# Swaps in an antibody Fv against fumarylacetoacetase

An aspartate on a loop of the target, a metazoan fumarylacetoacetase, stood out at this site: both chains of the starting antibody Fv reached toward it.

Target sequence: MSFISIPKNCHFSYQNLPYGIFCSPNNLKPRPGVAIGNHVLDLSVIKHLFQGPLMKNVQDVFSEETLNRFMSLGKDCWHEARKTLKSLLSADNPILRDDVTLRSKAFVPLDTVTMHLPAKLVYK

Starting Fv: VH: QVQLQQSGPELEKPGASVKISCKASGYDIDDVFINWVKQSHGKSLEWIGLISLFLSLTSYNQKFRGKATLTVDKSSSTAYMDLLSLTSEDSAVYFCARSGYIKKRDYYWGSGTPVTVSS VL: DIELTQSPAIMSASPGEKVTMTCSASSSVSYVHWYQQKSGTSPKRWIYDTSNLDSGVPGRFSGSGSGNSYSLTISSVEAEDDATYYCQQVYHSPRTFGSGTKVEIK

The predicted pose of the binder on its target:
Amino acid sequence: MSFISIPKNCHFSYQNLPYGIFCSPNNLKPRPGVAIGNHVLDLSVIKHLFQGPLMKNVQDVFSEETLNRFMSLGKDCWHEARKTLKSLLSADNPILRDDVTLRSKAFVPLDTVTMHLPAKLVYK
Amino acid sequence: QVQLQQSGPELEKPGASVKISCKASGYDIDDVFINWVKQSHGKSLEWIGLISLFLSLTSYNQKFRGKATLTVDKSSSTAYMDLLSLTSEDSAVYFCARSGYIKKRDYYWGSGTPVTVSS
Amino acid sequence: DIELTQSPAIMSASPGEKVTMTCSASSSVSYVHWYQQKSGTSPKRWIYDTSNLDSGVPGRFSGSGSGNSYSLTISSVEAEDDATYYCQQVYHSPRTFGSGTKVEIK
Repeated sequence: MSFISIPKNCHFSYQNLPYGIFCSPNNLKPRPGVAIGNHVLDLSVIKHLFQGPLMKNVQDVFSEETLNRFMSLGKDCWHEARKTLKSLLSADNPILRDDVTLRSKAFVPLDTVTMHLPAKLVYK
Repeated sequence: QVQLQQSGPELEKPGASVKISCKASGYDIDDVFINWVKQSHGKSLEWIGLISLFLSLTSYNQKFRGKATLTVDKSSSTAYMDLLSLTSEDSAVYFCARSGYIKKRDYYWGSGTPVTVSS
Repeated sequence: DIELTQSPAIMSASPGEKVTMTCSASSSVSYVHWYQQKSGTSPKRWIYDTSNLDSGVPGRFSGSGSGNSYSLTISSVEAEDDATYYCQQVYHSPRTFGSGTKVEIK
């Protein structure tokens, strides 16, 4: 369960967390995000939180305008990134939940953005 | 019952520092948190903060910022709490406790580390 | 900080009696956990998410509540239930514990 409210029958559940590329009214730079509930989690804003042993040296993949380099890192990196996201989005994890400043920057309303999901990205 | 292994009792003078260890067993597929809890005078339980075992990211109770510093050694799965500038009010039993976001997983408390600060 | 007020602070019961203790939160907390602590030992998680018994917890224990009002009930106390029981909220930071209810079995 996540601290982000997820509407009933929403495709972007805590168990799904699809990656995409989005831009927003306040920042037109395309950048990686994750859809959750009615929001996009801006990965460029929280890239410094990816402190696992595989991702901590390649956090800048989340500053790019495509997901190409992230996808080239392979499944072990994808699984670690997912583990990190599941931890950070958990309802009981205060680290991101209670960081008011970071949270306000990181979560963008989905209805205000243009978001494109990769055709081939597969979650496990 | 299974317990987290904590370092032994500490006797210190005011102004000193102490470092308490808490060894977690096993490695979960999902992240887990090591919480630190102070129990004063037999009854009060105060949450000090937690550290993510996997990410080493922390969250502190505001009351303990500047008093407690939480760290982890991932290679040994050992969490540490440093208590700084000890006063008699820091005399307590300090527990570590494993928690996670998969609530059916086993939750364990450490055996506790008594800290006594005497003038 | 969310204050959790437990009542009563101390109670006595004879074996076989039903006891109920309460945990009142200063704001809504969605759910609470309960811990049992016997003298000289570490707390143990007893009930999680308000009503789920942890592994090995006897069926005579139950938990209920919502919002800012929660309770733990022992349907028929036994001597081994002599302990202090704490509620905890983790929904708001900092995580907080109640002041405890000490149950003494006569």

The structures and binding effects described here, however plausible, were computed and never measured. Numbering runs sequentially along each chain, without an antibody scheme. Binder residues are marked VH or VL, and unmarked residues, such as that aspartate, D92, belong to the target.

## 1. VL V90I

VL V90, in CDR-L3, made a backbone hydrogen bond to R97. Relative to the starting design, isoleucine raised the predicted affinity, and this mutant became the running best. VL I90 kept the bond and also rested against D92, so its extra carbon probably filled a small gap.

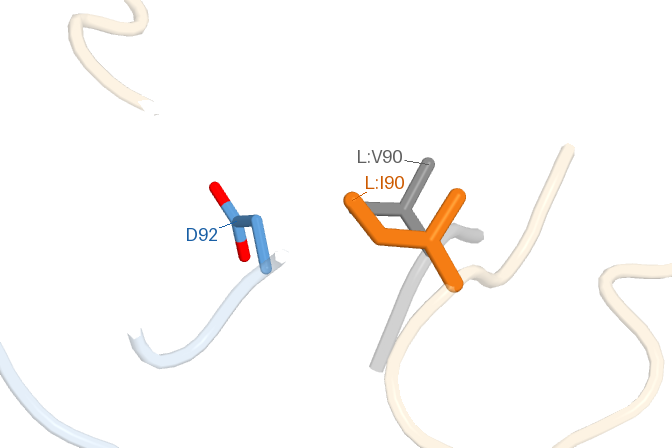
VL V90I beside target D92, with the old side chain gray, the new one orange and the target's residues blue. In every panel, a dashed line is a polar contact in that particular model; only those that persist from model to model count as bonds in the text.

## 2. VH L55N/S99V

VH L55, in CDR-H2, lay against Q51 and T84, while VH S99, in CDR-H3, had no steady contact. Predicted target engagement was sharply reduced, and the mutant was dropped. It could not be placed reliably on the target. Losing leucine's nonpolar surface may have hurt, but either swap could have been responsible.

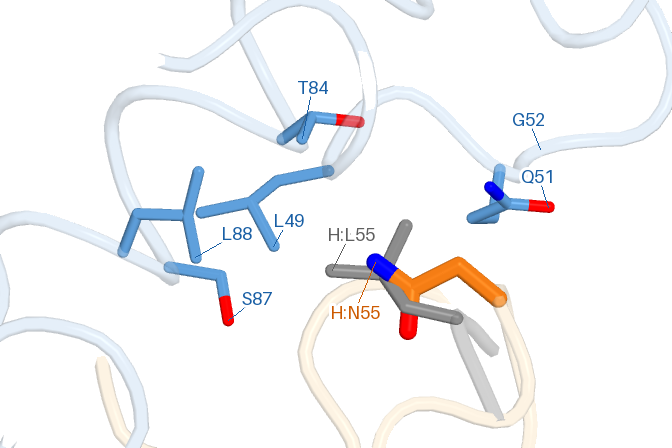
VH L55N among target L49, Q51, G52, T84, S87 and L88.

## 3. VH S52V/Y101F

VH S52, in CDR-H2, grazed I95, and VH Y101, in CDR-H3, covered K86, S87 and S90. The short version: better predicted binding, and both swaps were carried forward.

VH V52 packed against I95, while VH F101 stayed on S87 and made a backbone hydrogen bond to S90. Salt bridges appeared from VH D30 to K83 and from VH K104 to D92, as VH I29 released K83 and VH D31 released S87. Shedding hydroxyls may have suited these packing sites, though neither swap was tested alone.

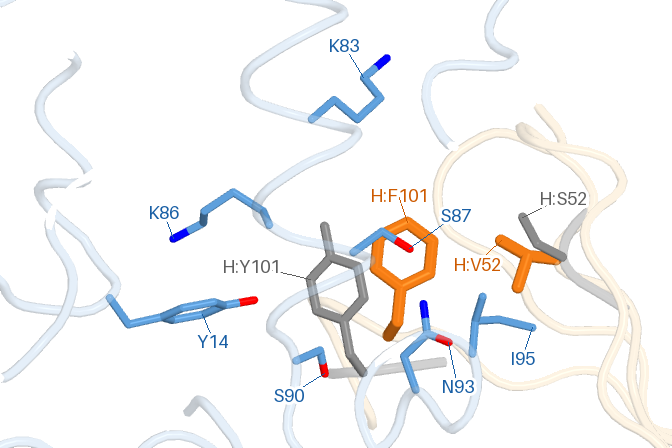
VH S52V/Y101F near target K86, S87, S90 and I95.

## 4. VH F33K / VL I90H

VH F33, in CDR-H1, lay over D92 and N93, and VL I90 met D92 and R97. For this mutant, predicted affinity declined steeply, so the running best stood. VH K33 formed a salt bridge with D92, but VL H90 only brushed the loop and VL Y31 lost its hydrogen bond to D92. The new charge pair apparently could not replace a close fit.

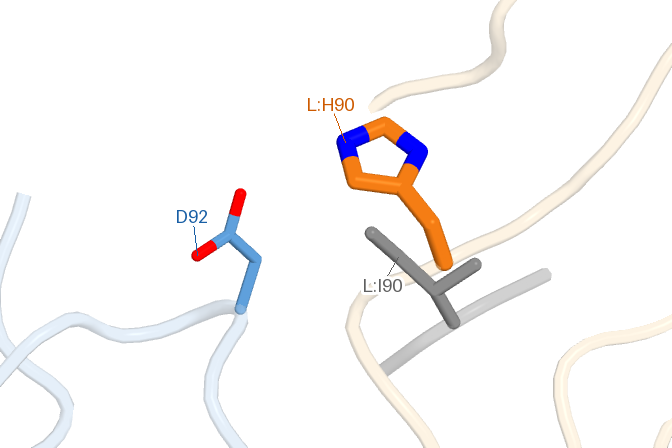
VL I90H beside target D92.

## 5. VH F54K / VL S93M

VH F54, in CDR-H2, rested on G52, P53 and E80. VL S93, in CDR-L3, held D98 through backbone and side-chain hydrogen bonds. After these swaps, the binder showed a large loss in computed affinity and was set aside. No dependable pose emerged, so lost ring packing and the missing hydroxyl remained only candidate causes.

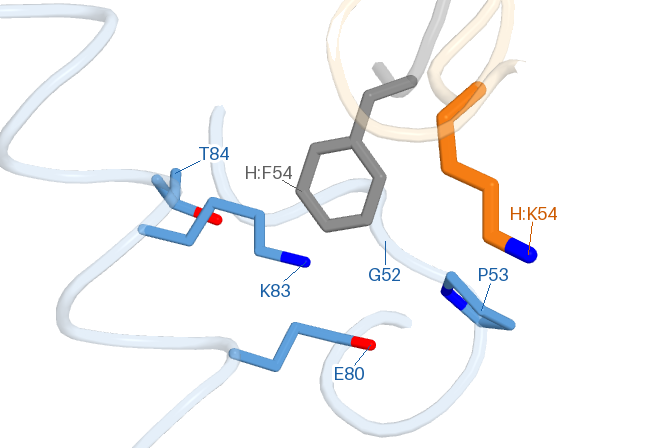
VH F54K, laid onto the earlier design's pose, near target G52, P53 and E80.

## 6. VL Y91D

VL Y91, in CDR-L3, made a backbone hydrogen bond to R97. Aspartate neither raised nor lowered the predicted affinity appreciably and was not kept. The bond survived, probably because it depended little on the side chain. Elsewhere, VH F54 gained contact with T84 and VH F101 lost its bond to S90.

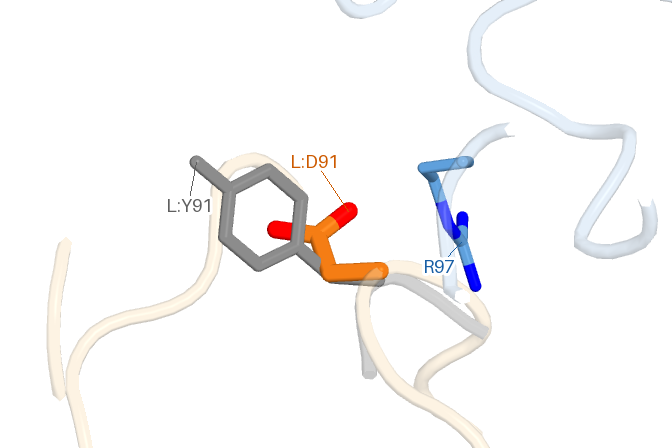
VL Y91D beside target R97.

## 7. VH I102E/K104R

In CDR-H3, VH I102 leaned on K86 and VH K104 formed a salt bridge with D92. Modelled target engagement improved, making this mutant the running best.

VH R104 kept the bridge and added packing against D92, whereas VH E102 hardly reached K86 and VH F101 lost its bond to S90. Arginine's broad, flat charged group offered the likelier explanation, but the swaps were not separated.

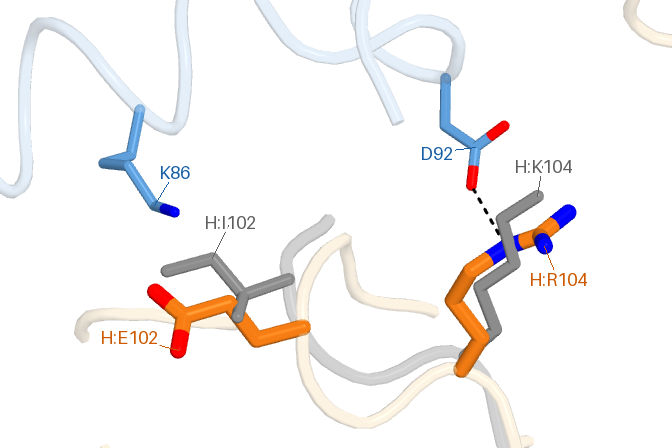
VH I102E/K104R with target K86 and D92.

## 8. VH S99V/Y107D

Neither VH S99 nor VH Y107, both in CDR-H3, touched the target steadily. In short, predicted binding was far worse, and both swaps were discarded.

VH V99 skimmed D92 and VH D107 found no lasting partner. VH E102 gained a salt bridge to K86, but VL Y91 and VL S93 lost their backbone bonds to R97 and D98. The original residues may have supported the loop's shape and, through it, the seating of VL.

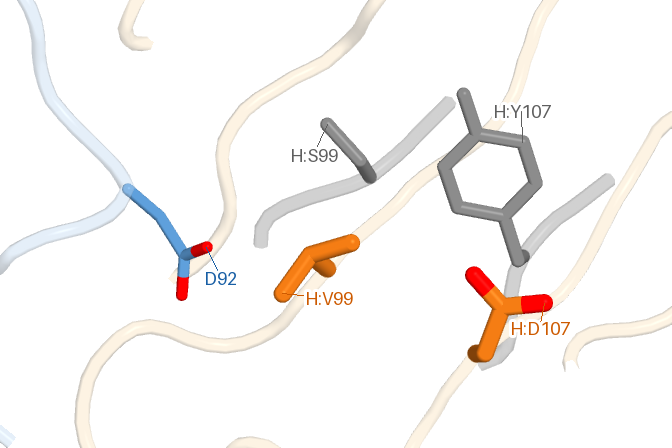
VH S99V/Y107D with target D92.

## 9. VL Y91D/R95K

In CDR-L3, VL Y91 bonded to R97 and VL R95 to the backbone of D92. For this mutant, expected affinity declined, leaving the running best unchanged.

VL K95 kept its bond and added a salt bridge to D92, but VH R104 lost its own. VL D91 scarcely met R97, and VL S93 lost a hydrogen bond to D98. Since VL Y91D had been neutral in an earlier background, suspicion fell on the lysine, perhaps competing for D92.

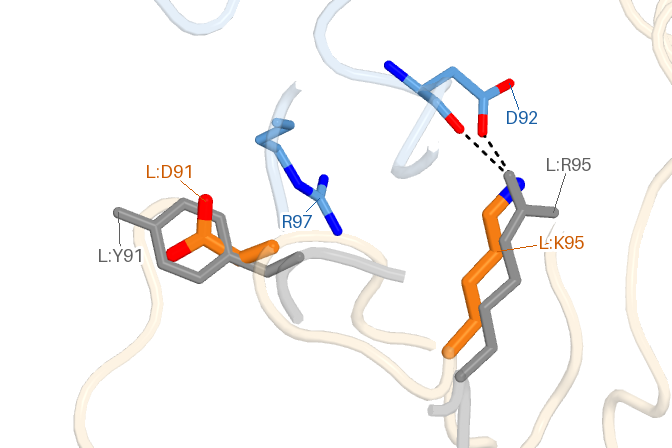
VL Y91D/R95K with target D92 and R97.

## 10. VH S59D / VL S93V

VH S59, in CDR-H2, sat against P94, and VL S93 hydrogen-bonded to D98. After the swaps, predicted affinity fell far below the running best, and neither was retained. The pose was too uncertain to read. A charge beside nonpolar proline and the loss of a donor to D98 were both plausible costs.

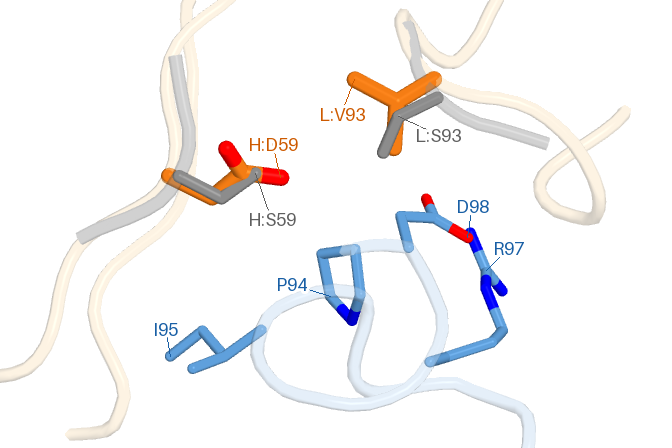
VH S59D / VL S93V near target P94, I95, R97 and D98.

## 11. VH L50F / VL S93A

VH L50, in CDR-H2, touched P94, while VL S93 gripped D98. Relative to the running best, computed affinity was greatly lowered, and the mutant was dropped.

VH F50 spread across N93, P94 and I95. VL A93 kept its packing and backbone bond to D98 but lost the side-chain bond. The missing hydroxyl fitted the other results at this position, although crowding by the new ring could not be excluded.

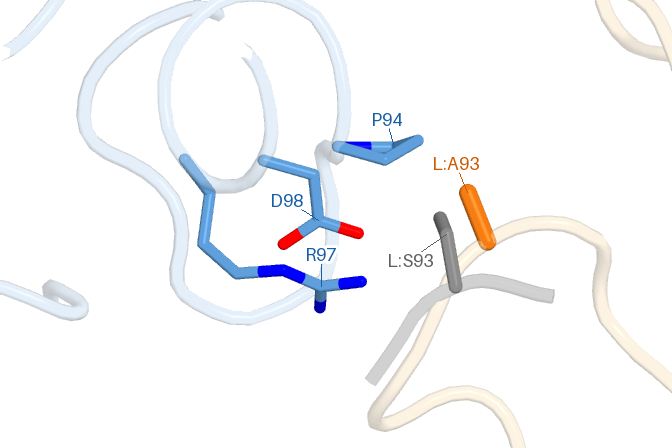
VL S93A near target P94, R97 and D98.

## 12. VL Y31F/H92S

VL Y31, in CDR-L1, hydrogen-bonded to D92, and VL H92, in CDR-L3, lightly touched R97 and D98. Predicted engagement was comparable to the running best, which stayed in place. VL F31 lost the bond, VL S92 remained peripheral, and VH V52 regained packing on I95. The tyrosine's hydroxyl seemed dispensable, or its loss was offset.

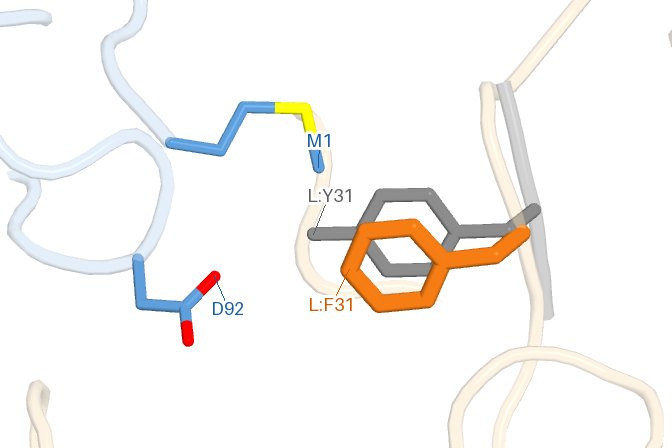
VL Y31F with target M1 and D92.

## 13. VH L55S/F101N

VH L55 lay on Q51 and T84, and VH F101 on K86, S87 and S90. The short version: much worse predicted binding, with nothing carried forward.

VH S55 kept only Q51. VH N101 held S87 and hydrogen-bonded to S90 but left K86, while VH R104 lost its salt bridge. Small polar side chains probably covered this helix less well than large nonpolar ones.

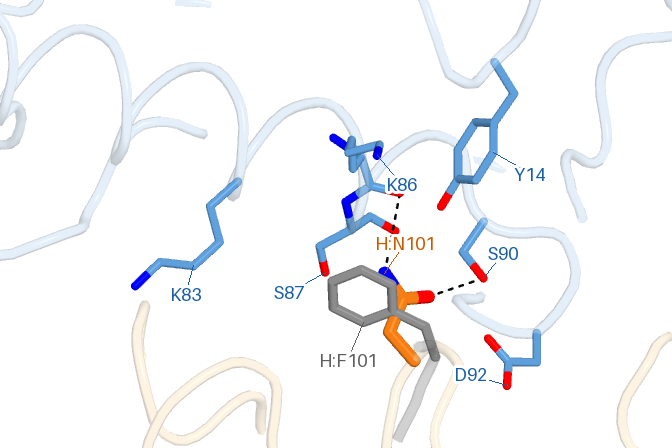
VH F101N near target K86, S87, S90 and D92.

## 14. VH F54K / VL Y91L

VH F54 now rested on K83 and T84, and VL Y91 still bonded to R97. For this mutant, modelled affinity declined severely, and the running best stood. No trustworthy pose was found. Because VL position 91 had tolerated aspartate, the lysine was the likelier cause, removing a ring and placing positive charge near K83.

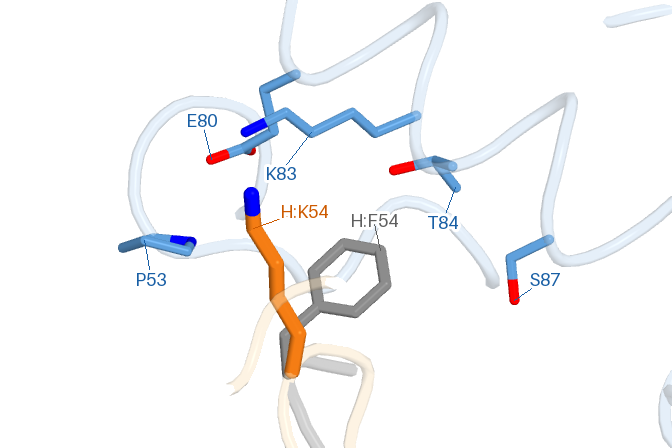
VH F54K, laid onto the earlier design's pose, near target E80, K83 and T84.

## 15. VH F54M/F101P

The rings of VH F54 and VH F101 lay along the stretch from K83 to S90. After both were replaced, the binder showed a loss in predicted affinity and was not kept.

VH M54 preserved the contacts with K83 and T84. VH P101 gave up K86 and S87, only grazing S90 and D92, and VH R104 lost its salt bridge. Proline may have reshaped CDR-H3, though methionine could have contributed to the loss.

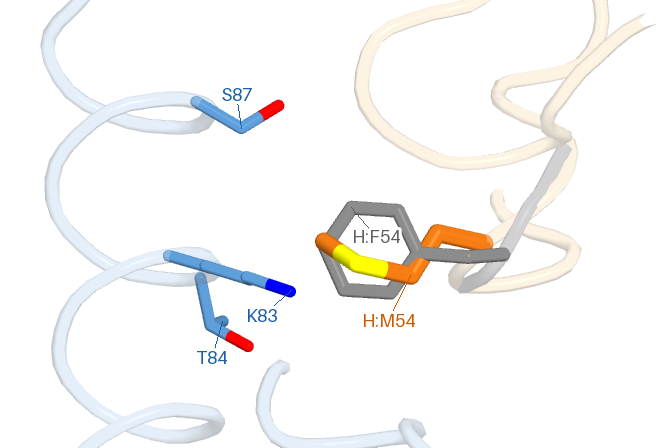
VH F54M beside target K83, T84 and S87.

## The overall best

Mutant 7 was the best design, carrying VH S52V/Y101F/I102E/K104R and VL V90I. Its predicted binding was far better than that of the start, and its interface was modelled with confidence.

Final Fv: VH: QVQLQQSGPELEKPGASVKISCKASGYDIDDVFINWVKQSHGKSLEWIGLIVLFLSLTSYNQKFRGKATLTVDKSSSTAYMDLLSLTSEDSAVYFCARSGFEKRRDYYWGSGTPVTVSS VL: DIELTQSPAIMSASPGEKVTMTCSASSSVSYVHWYQQKSGTSPKRWIYDTSNLDSGVPGRFSGSGSGNSYSLTISSVEAEDDATYYCQQIYHSPRTFGSGTKVEIK

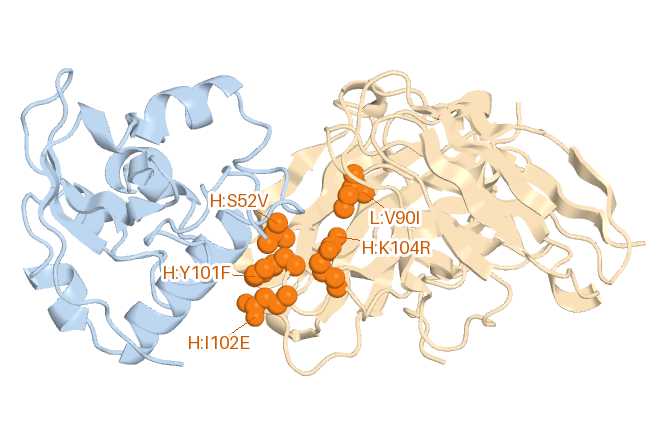
The final complex, with the target pale blue, the binder pale orange and side chains that differ from the start as orange spheres.

## What this target wants

The predictions favored a close fit around target D92: arginine at VH 104 for a salt bridge, VH F33 and VL I90 for packing, and VL R95 for a hydrogen bond to its backbone. Further along that loop, they favored serine at VL 93 facing D98, while the side chains at VL 31, 91 and 92 seemed less demanding.

From K83 to S90, the preferred partners were large and nonpolar, namely VH F54, VH L55 and VH F101, with acidic VH D30 pairing with K83. VH L50, VH L57 and the small, neutral VH S59 covered the patch formed by L49, P94 and I95.

The predictions disfavored polar or charged replacements at VH 54, 55 and 59, asparagine or proline at VH 101, valine at VH 99, and loss of the hydroxyl at VL 93. All were tried in pairs, so individual blame remained an inference. A new salt bridge did not rescue predicted binding when established contacts were lost alongside it.